Antibody substitutions against a HicA family toxin

How should an antibody meet a surface that is crowded with charge? This site on a bacterial addiction module toxin of the HicA family mixes arginines with aspartates, histidines and other polar residues. Burying such groups strips away their water, a cost that the binder must repay through new interactions.

Target sequence: MIGKLKNTPVRELIRALEQDGFQYTRRKGSQRVYRHHDGRRVVIHYHHAKDTLPPGTLQSFLQGTRWSEDDLKRLGLIT

Starting antibody Fv: VH: EVQLVQSGAEVKKPGSSVKVSCKASGGNFSRAFISWVRQAPGQGLEWMGGIFPEDGVTNYAQKFQGRVTITADESTSTAYMELSSLRSEDTAVYYCARRESDPSPKLVISWGQGTLVTVSS VL: NFMLTQPHSVSESPGKTVTISCTRSSGSITSLPIYWYQQRPGSAPTTVIYRNSNRQSGVPDRFSGSIDSSSNSASLTISGLKTEDEADYYCQSFDSSVKELVFGGGTKLTVL

A model of the two together, with the target as the first chain:
């Protein structure tokens, strides 16, 4: 799962967050907080929308979203 | 264990305001989403709005925009819902609901006991 | 904005299986997760299913949630019906365009 997303630009991850109902709520430097009304909270750290996330950071991001493989397909992140 | 305790029942006159409290214990209040839902007698559930306490960001249902104000006090782990310009059709049970992301794999959604607000002349 | 439509009532005998539908009026049922709540008379709602098919802690596995994209609907299925299952059931989703929670109209389940 992580390997399929290693080259995904941050702008695509953000688009998927917003499609899944996450809302941008706070910025602290290059850190941005996204919240979901079901209680999920994701922090994403980047300088440019074209950047990709390092593997450990990508894993932490995915854990915060609680996305399954079916969710990743639905959100257009994998085929 | 997350528990939500709401303030007691209120009787109000038309044109006045009501403020209902919802005190949370357990969990992480600041990182939750606190939602307010009402239910008129014999009717279904109607979402009014909610707040992310840590950020102070609110979302209001369009129907209640301008009449509802939702706030949170992190120091007391308490959310508030204030409804102004009350009318008889605002008679309902008002619920708070807390949606938190458990650090483990399960999402927990908790509901308060409800607060009856009666609007009568 | 979309609506979630539920049957007003359903009934079935103890031990049987009932399915409560929740049909989305516009846009895809799969676009955002579906939640199911149970409300017994005189009580606050409780959560049965979160994010389409996950049972809340303490909910028996005879309760299940599913999505049918062909009918644009979600379903709550209760097998092995018991008299204690008699309650109102609400589905709920989120409208991301206006950032609102949307509830279905509710279904009264009677166990005869």
């Amino acid at each position: 799962m992580i390997g399929k997303l290693k080259n995904t630009p941050v702008r695509e991850l953000i688009r998927a967050l917003e499609q899944d109902g996450f809302q941008y709520t706070r910025r602290k430097g290059s850190q941005r907080v996204y919240r979901h009304h079901d209680g999920r909270r994701v922090v994403i750290h980047y300088h440019h929308a074209k950047d990709t996330l390092p593997p450990g950071t990508l894993q932490s991001f995915l854990q915060g979203t609680r996305w399954s493989e079916d969710d990743l397909k639905r959100l257009g992140l994998i085929t | 264990e997350v528990q939500l305790v709401q303030s007691g029942a209120e009787v109000k006159k038309p044109g006045s305001s009501v403020k209902v409290s919802c005190k949370a214990s357990g969990g992480n209040f600041s990182r939750a989403f606190i939602s307010w839902v009402r239910q008129a007698p014999g009717q279904g559930l109607e979402w009014m709005g909610g707040i992310f306490p840590e950020d102070g960001v609110t979302n209001y249902a369009q129907k209640f925009q301008g009449r509802v104000t939702i706030t949170a006090d992190e120091s007391t782990s308490t959310a508030y819902m204030e409804l102004s310009s009350l009318r008889s059709e605002d008679t309902a049970v008002y619920y708070c609901a807390r949606r938190e992301s458990d650090p483990s794999p399960k999402l927990v959604i908790s509901w308060g006991q409800g607060t009856l607000v009666t609007v009568s002349s | 904005n979309f609506m979630l439509t539920q049957p007003h009532s359903v009934s079935e005998s103890p031990g049987k299986t009932v399915t409560i539908s929740c049909t989305r009026s516009s846009g895809s049922i799969t676009s955002l997760p579906i939640y199911w709540y149970q409300q017994r008379p005189g009580s606050a709602p409780t959560t049965v299913i979160y994010r389409n098919s996950n049972r809340q802690s303490g909910v028996p596995d005879r309760f299940s949630g599913s999505i049918d994209s062909s009918s644009n609907s979600a379903s709550l299925t209760i097998s092995g019906l018991k008299t204690e299952d008699e309650a109102d059931y609400y589905c709920q989703s989120f409208d991301s365009s206006v950032k609102e929670l949307v509830f279905g109209g509710g279904t009264k389940l009677t166990v005869l």

Antibody residues carry the label VH or VL, and unlabelled residues belong to the target. Numbering is sequential along each chain. All structures and binding changes here are computational predictions, not experimental observations. Each design is built on and compared with the running best, initially the starting Fv.

1. Problem: What follows from VH D55Y in CDR-H2 together with VL T30R in CDR-L1? Solution: Predicted affinity is about the same, and neither substitution is kept. VH D55 hydrogen-bonds to T25 and forms a salt bridge with R35, whereas the tyrosine lies against R26. VL T30 only grazes R74, and the arginine finds no steady partner. The new packing, along with a hydrogen bond from VH N59 to H37, may offset the losses.

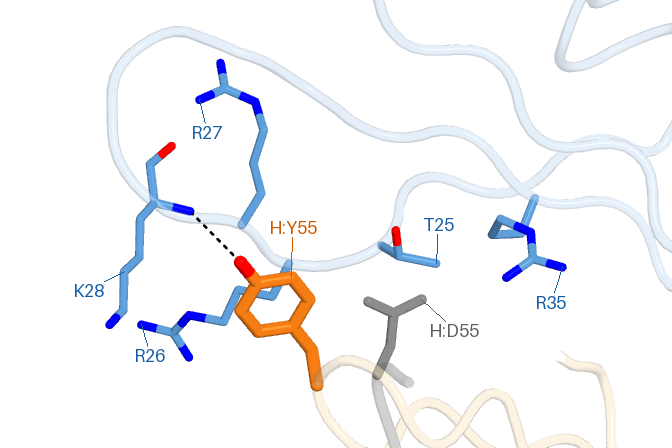
VH D55Y near T25, R26 and R35, with the old side chain gray, the new one orange and target residues blue. Only one of the repeated predictions is pictured each time, with dashes for its possible hydrogen bonds; the text goes by what most predictions agree on, which may be fewer bonds.

2. Problem: How does the Fv fare with VH R31D in CDR-H1, VH V57N in CDR-H2 and VL Y35R in CDR-L1? Solution: It is far less likely to bind, by the model, and is set aside. Beforehand, VH R31 rests on R41, VH V57 rests on T25, and VL Y35 hydrogen-bonds to D38. The variant cannot be placed reliably on the target, so its contacts cannot tell us which substitution is responsible.

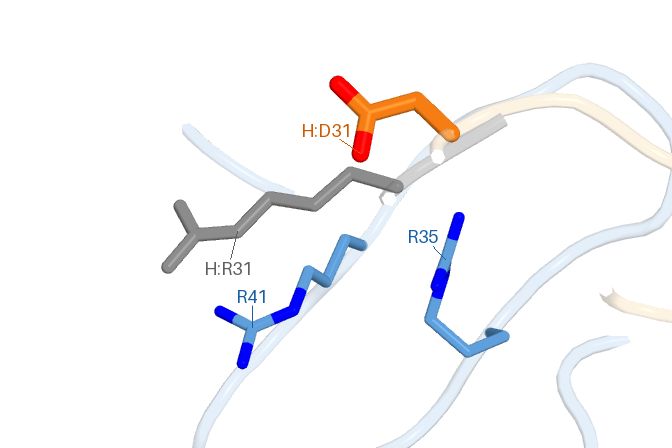
VH R31D with target R35 and R41.

3. Problem: What does VH R99Y in CDR-H3 do on its own? Solution: It is predicted to stabilize the complex and joins the running best. Both side chains lie against H37 and D38 in a target loop, and only modest packing shifts occur elsewhere. A neutral aromatic ring plausibly fits this loop while bringing less positive charge toward an arginine-rich surface.

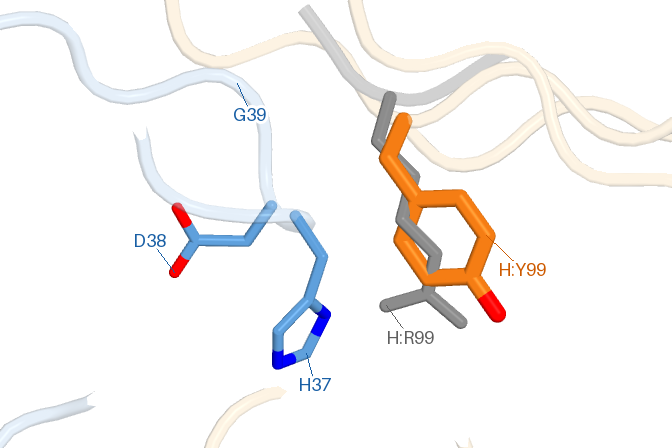
VH R99Y beside target H37, D38 and G39.

4. Problem: What comes of pairing VH S101Y in CDR-H3 with VL F94L in CDR-L3? Solution: Predicted affinity increases greatly, and both are carried forward. The serine touches G39 and R40, and the tyrosine extends that packing to R66. The leucine meets G21 and H37 as the phenylalanine does. An aromatic ring suits the flat charged groups of arginines, which may outweigh losses such as the salt bridge from VH E54 to R35, but neither substitution is tested alone.

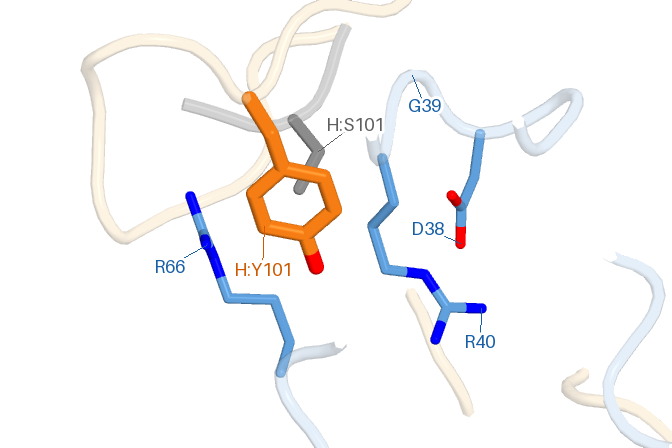
VH S101Y among target D38, G39, R40 and R66.

5. Problem: What is the effect of VH R31G, VH F52L and VH L107Y, one in each VH CDR? Solution: The combination is expected to hurt badly and is dropped. VH F52 spreads across T25, R35, H36 and H37, while leucine reaches only R35. Glycine retains the backbone hydrogen bond to R35 but gives up packing on R41, and VH Y107 only brushes D38, where the leucine sits closely. The shared loss of packing is a likely cause.

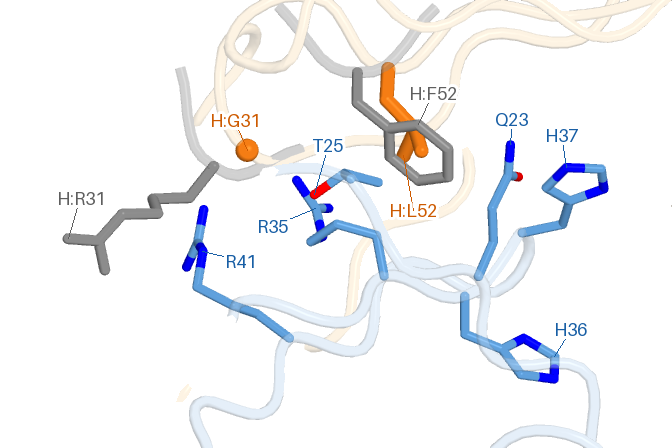
VH F52L and VH R31G with target T25, R35, H36, H37 and R41.

6. Problem: Does VH P105A in CDR-H3 change the prediction? Solution: Predicted affinity is essentially unchanged, and the proline stays. Either residue makes only glancing contact with R66, and the result suggests that the loop does not depend on proline's rigidity here.

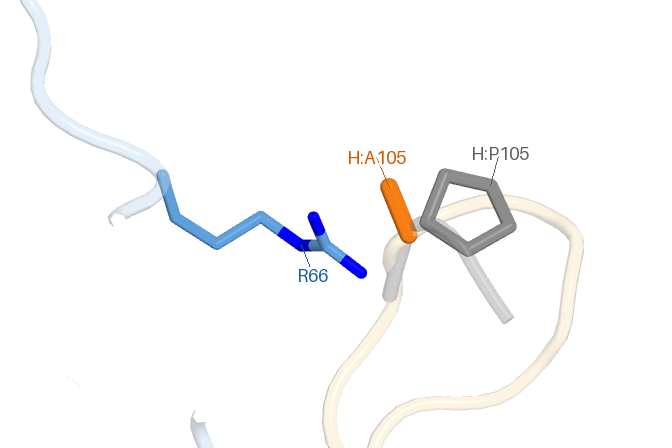
VH P105A near target R66.

7. Problem: What happens with VH F33L in CDR-H1, VH Y101E in CDR-H3 and VL L32T in CDR-L1? Solution: Predicted affinity decreases sharply, so the running best stands. VH L33 still meets H37, but the threonine nearly loses touch with D20. The glutamate abandons the tyrosine's contacts with G39, R40 and R66 and lies against R41 without a salt bridge. Negative charge may be a poor replacement for ring packing here, although the blame cannot be divided.

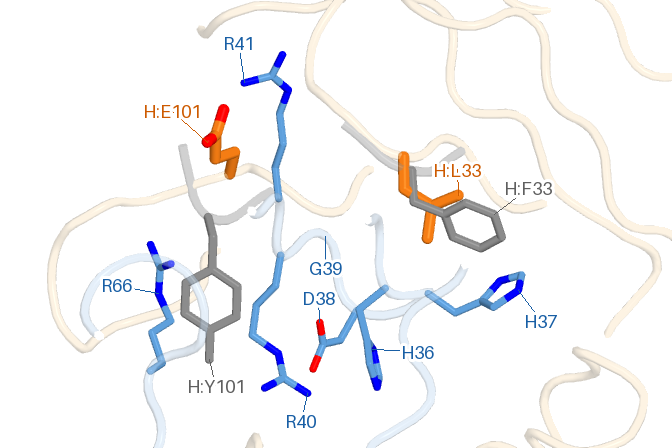
VH Y101E and VH F33L with target H37, G39, R40, R41 and R66.

8. Problem: How do VH E54Q in CDR-H2 and VH Y101Q and VH P105D in CDR-H3 act together? Solution: They are predicted to destabilize the complex and are not kept. VH Q54 hydrogen-bonds to R35 but lacks the glutamate's salt bridge to R41. VH Q101 merely skims the patch that the tyrosine covers. VH D105 gains a salt bridge with R66, which apparently does not make up the difference.

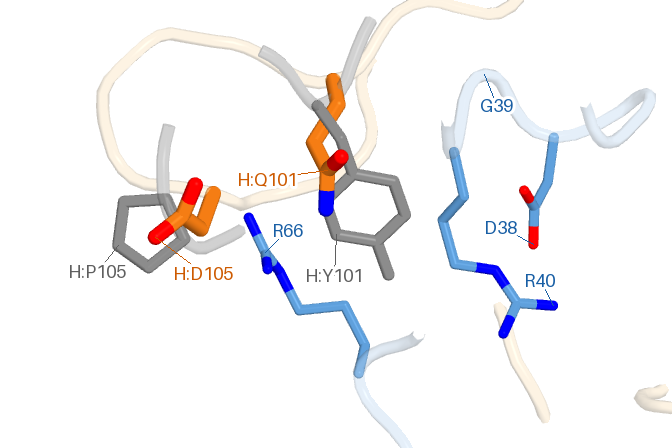
VH Y101Q and VH P105D near target G39, R40 and R66.

9. Problem: What if VH P105D is instead paired with VL L32H in CDR-L1? Solution: The design is about as likely to bind, by the model, and is not adopted. The aspartate again pairs with R66, and histidine takes over the leucine's packing against D20. Meanwhile VL R51 loses its hydrogen bond to the R66 backbone, and VL Y35 its packing on D38. Gains and losses may simply cancel.

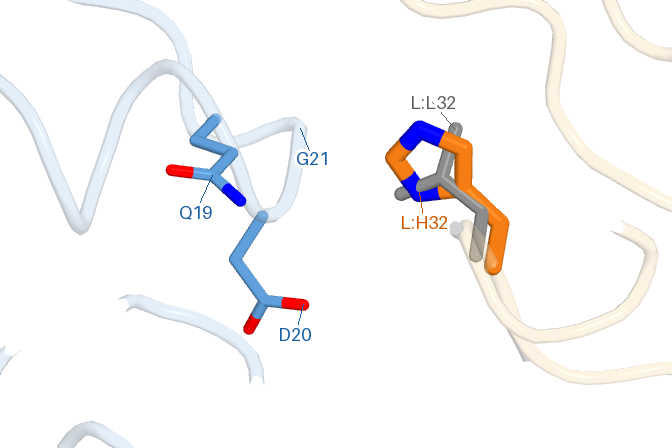
VL L32H beside target Q19, D20 and G21.

10. Problem: What results from VH R31Y in CDR-H1 with VH F52Q and VH D55R in CDR-H2? Solution: Predicted affinity is much lower, and all are discarded. The tyrosine preserves contact with R35 and R41, but glutamine holds only R35 out of the phenylalanine's broad patch. VH R55 gives up the salt bridge to R35 and puts positive charge beside R26. Lost packing and repulsion could both contribute.

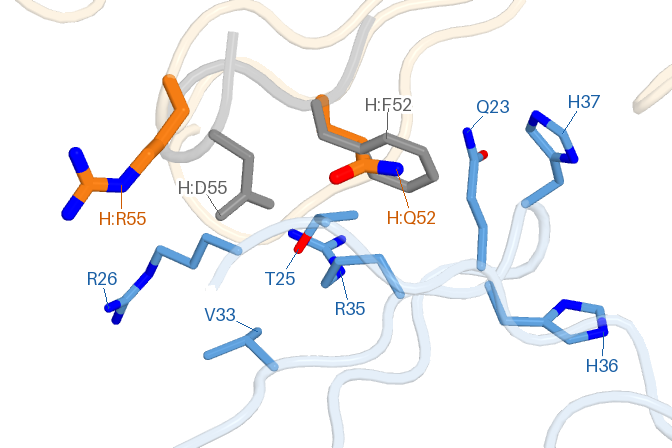
VH F52Q and VH D55R with target T25, R26, R35, H36 and H37.

11. Problem: How does the complex respond to VH P105R in CDR-H3? Solution: The substitution is expected neither to help nor to hurt, and is left out. Unlike proline, arginine lies closely against R66, though this brings like charges together. With alanine also neutral in effect, the position appears tolerant.

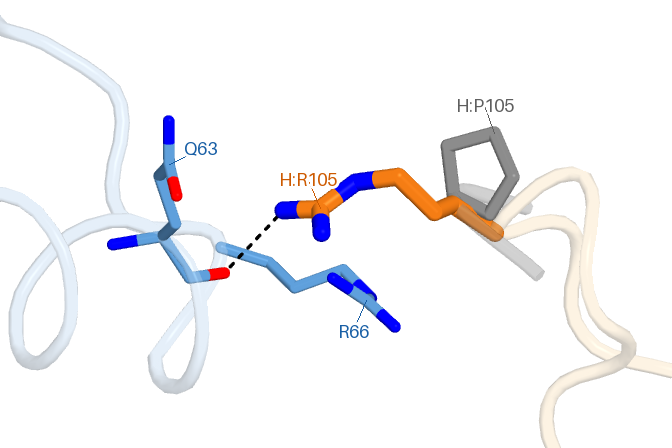
VH P105R near target Q63 and R66.

12. Problem: What does VH E54Q in CDR-H2 do alone? Solution: Predicted affinity decreases, so the glutamate remains. Its salt bridge with R41 and backbone hydrogen bond to R26 give way to a hydrogen bond with R35. Glutamine is nearly the same size but neutral, which points to the charge as the useful feature. This substitution could also account for much of the decline in design 8.

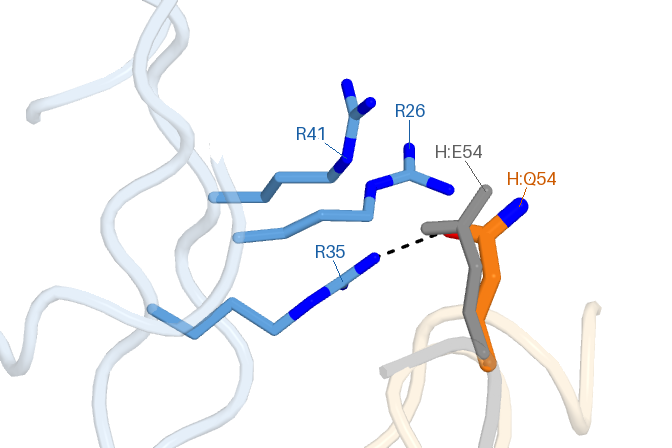
VH E54Q among target R26, R35 and R41.

13. Problem: Where do VH F52H and VH N59Q in CDR-H2, plus VL L101T in CDR-L3, leave the Fv? Solution: They are predicted to destabilize the complex severely and are rejected. The histidine keeps R35 and H36 but loses T25 and H37, and the threonine scarcely reaches H37, which the leucine covers. VH Q59 touches H37 but hydrogen-bonds to Q23 instead. A looser, more polar enclosure of H37 is a reasonable explanation for the group.

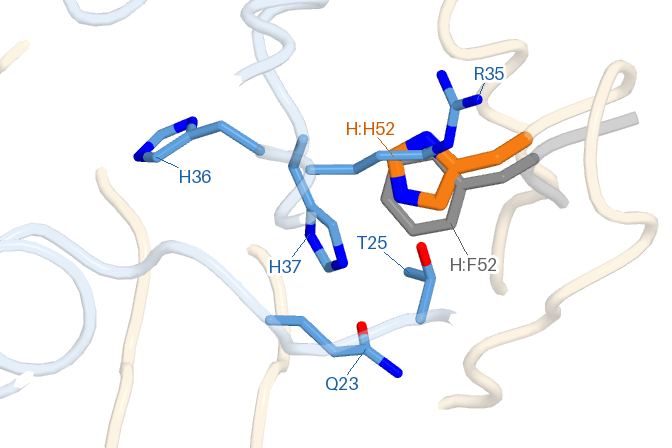
VH F52H with target T25, R35, H36 and H37.

14. Problem: What is the outcome of VH D55E in CDR-H2 with VL L32H and VL P33S in CDR-L1? Solution: Predicted affinity is higher, and this design becomes the running best. The longer glutamate keeps the R35 salt bridge and lies along T25, R26 and R35, though the hydrogen bond to T25 goes. Histidine meets D20 as leucine does, and VL position 33 has no steady target contact before or after. Wider packing or altered loop flexibility may contribute, but no substitution can be singled out.

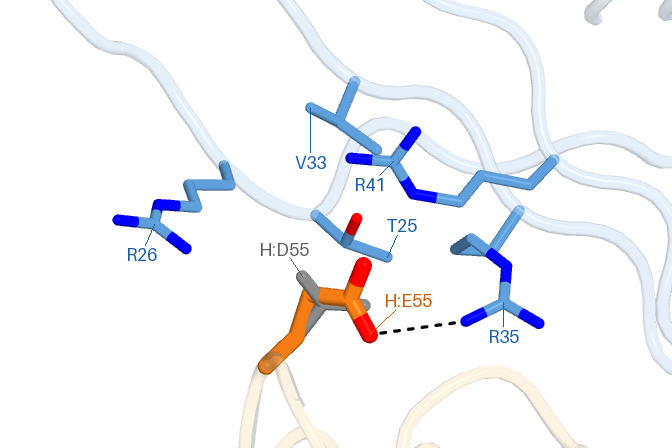
VH D55E near target T25, R26 and R35.

15. Problem: What do VH E100Y in CDR-H3 and VL S31D in CDR-L1 bring? Solution: Predicted affinity holds roughly level, and neither is retained. VH position 100 only grazes D38 with either side chain. The aspartate loses the serine's backbone hydrogen bond to R74 and just brushes Q19 and R74, suggesting that this bond is dispensable or compensated.

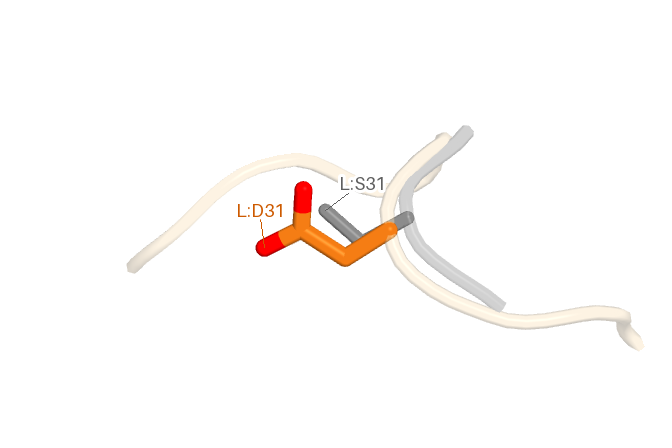
VL S31D, with no target residue near enough to be drawn.

16. Problem: Does VL T30S in CDR-L1 shift the balance? Solution: The complex is predicted to be about equally stable, and threonine stays. Both residues sit at the fringe of R74, so the missing methyl group probably has little to do at the interface.

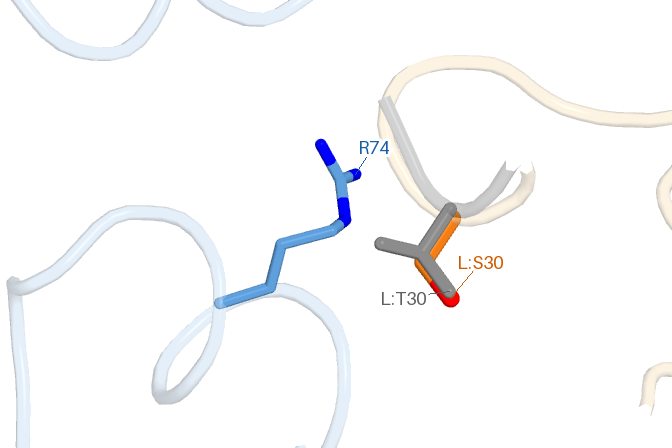
VL T30S near target R74.

17. Problem: What follows from VH E55S in CDR-H2? Solution: Predicted affinity is about the same, and the running best keeps its glutamate. Serine still touches T25 but loses the packing on R26 and R35 and the salt bridge. New contacts from VH N59 to H37 and VH S104 to R66 may compensate. As in design 1, this salt bridge seems optional, which cautions against crediting design 14 to the glutamate alone.

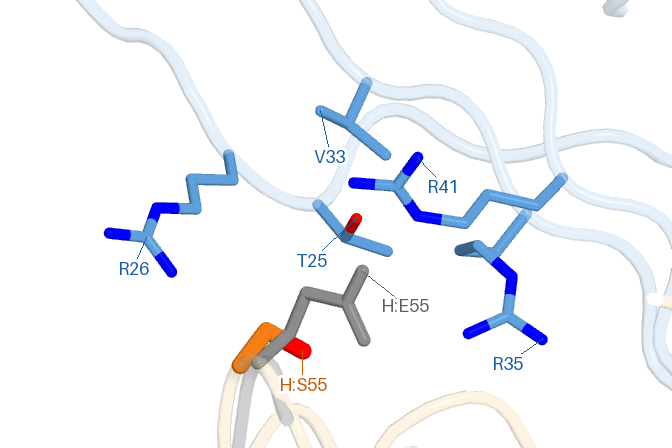
VH E55S near target T25, R26 and R35.

18. Problem: How does the Fv do with VH A32D in CDR-H1, VH F52Q in CDR-H2 and VL H32L in CDR-L1? Solution: It is less likely to bind, by the model, and the substitutions are dropped. VH position 32 stays marginal to R35. Glutamine keeps R35 but loses Q23, H36 and H37, the leucine fails to hold D20, and VH E54 loses its salt bridge to R41. The reduced packing echoes the other replacements of VH F52, though it is again not isolated.

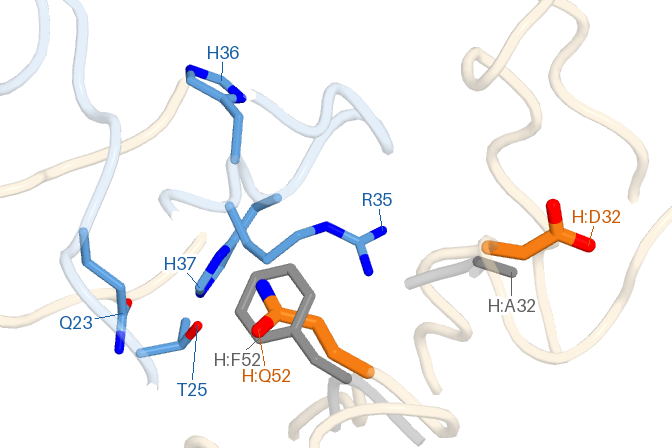
VH F52Q and VH A32D with target Q23, R35, H36 and H37.

The overall best is design 14, whose predicted affinity is far higher than that of the start and whose interface is modelled with confidence. It carries VH D55E, VH R99Y, VH S101Y, VL L32H, VL P33S and VL F94L.

Final sequence: VH: EVQLVQSGAEVKKPGSSVKVSCKASGGNFSRAFISWVRQAPGQGLEWMGGIFPEEGVTNYAQKFQGRVTITADESTSTAYMELSSLRSEDTAVYYCARYEYDPSPKLVISWGQGTLVTVSS VL: NFMLTQPHSVSESPGKTVTISCTRSSGSITSHSIYWYQQRPGSAPTTVIYRNSNRQSGVPDRFSGSIDSSSNSASLTISGLKTEDEADYYCQSLDSSVKELVFGGGTKLTVL

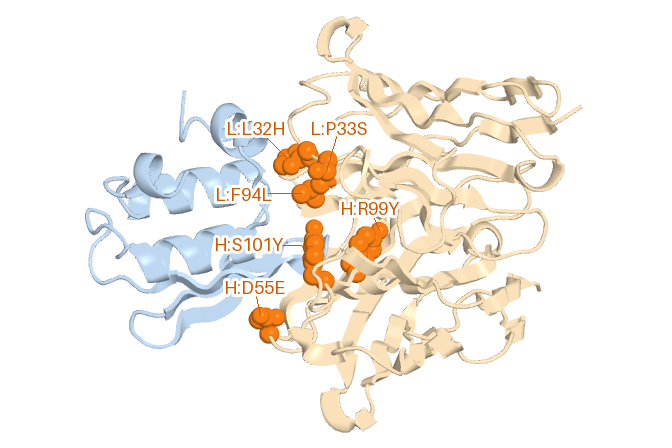
The whole final complex, with the target pale blue, the binder pale orange and side chains that differ from the start as orange spheres.

Against this target, the predictions favor aromatic and nonpolar packing over the stretch from R35 to R40. VH F52 spans R35, H36 and H37, while VH F33, VL L94 and VL L101 surround H37. Every design that replaces VH F52 fares worse, though each also carries other substitutions. Tyrosine is preferred to arginine at VH position 99, beside D38, which also takes a hydrogen bond from VL Y35. VH Y101 against R40 and R66 belongs to the largest predicted gain, shared with VL F94L.

The predictions favor negative charge selectively. VH E54, paired with R41, has the clearest support, whereas salt bridges from VH positions 55 and 105 show no clear benefit, and VL position 30 appears tolerant. By the model, the things to avoid are neutralizing VH E54, placing arginine at VH position 99, and trading the rings at VH positions 52 and 101 for smaller or more polar side chains.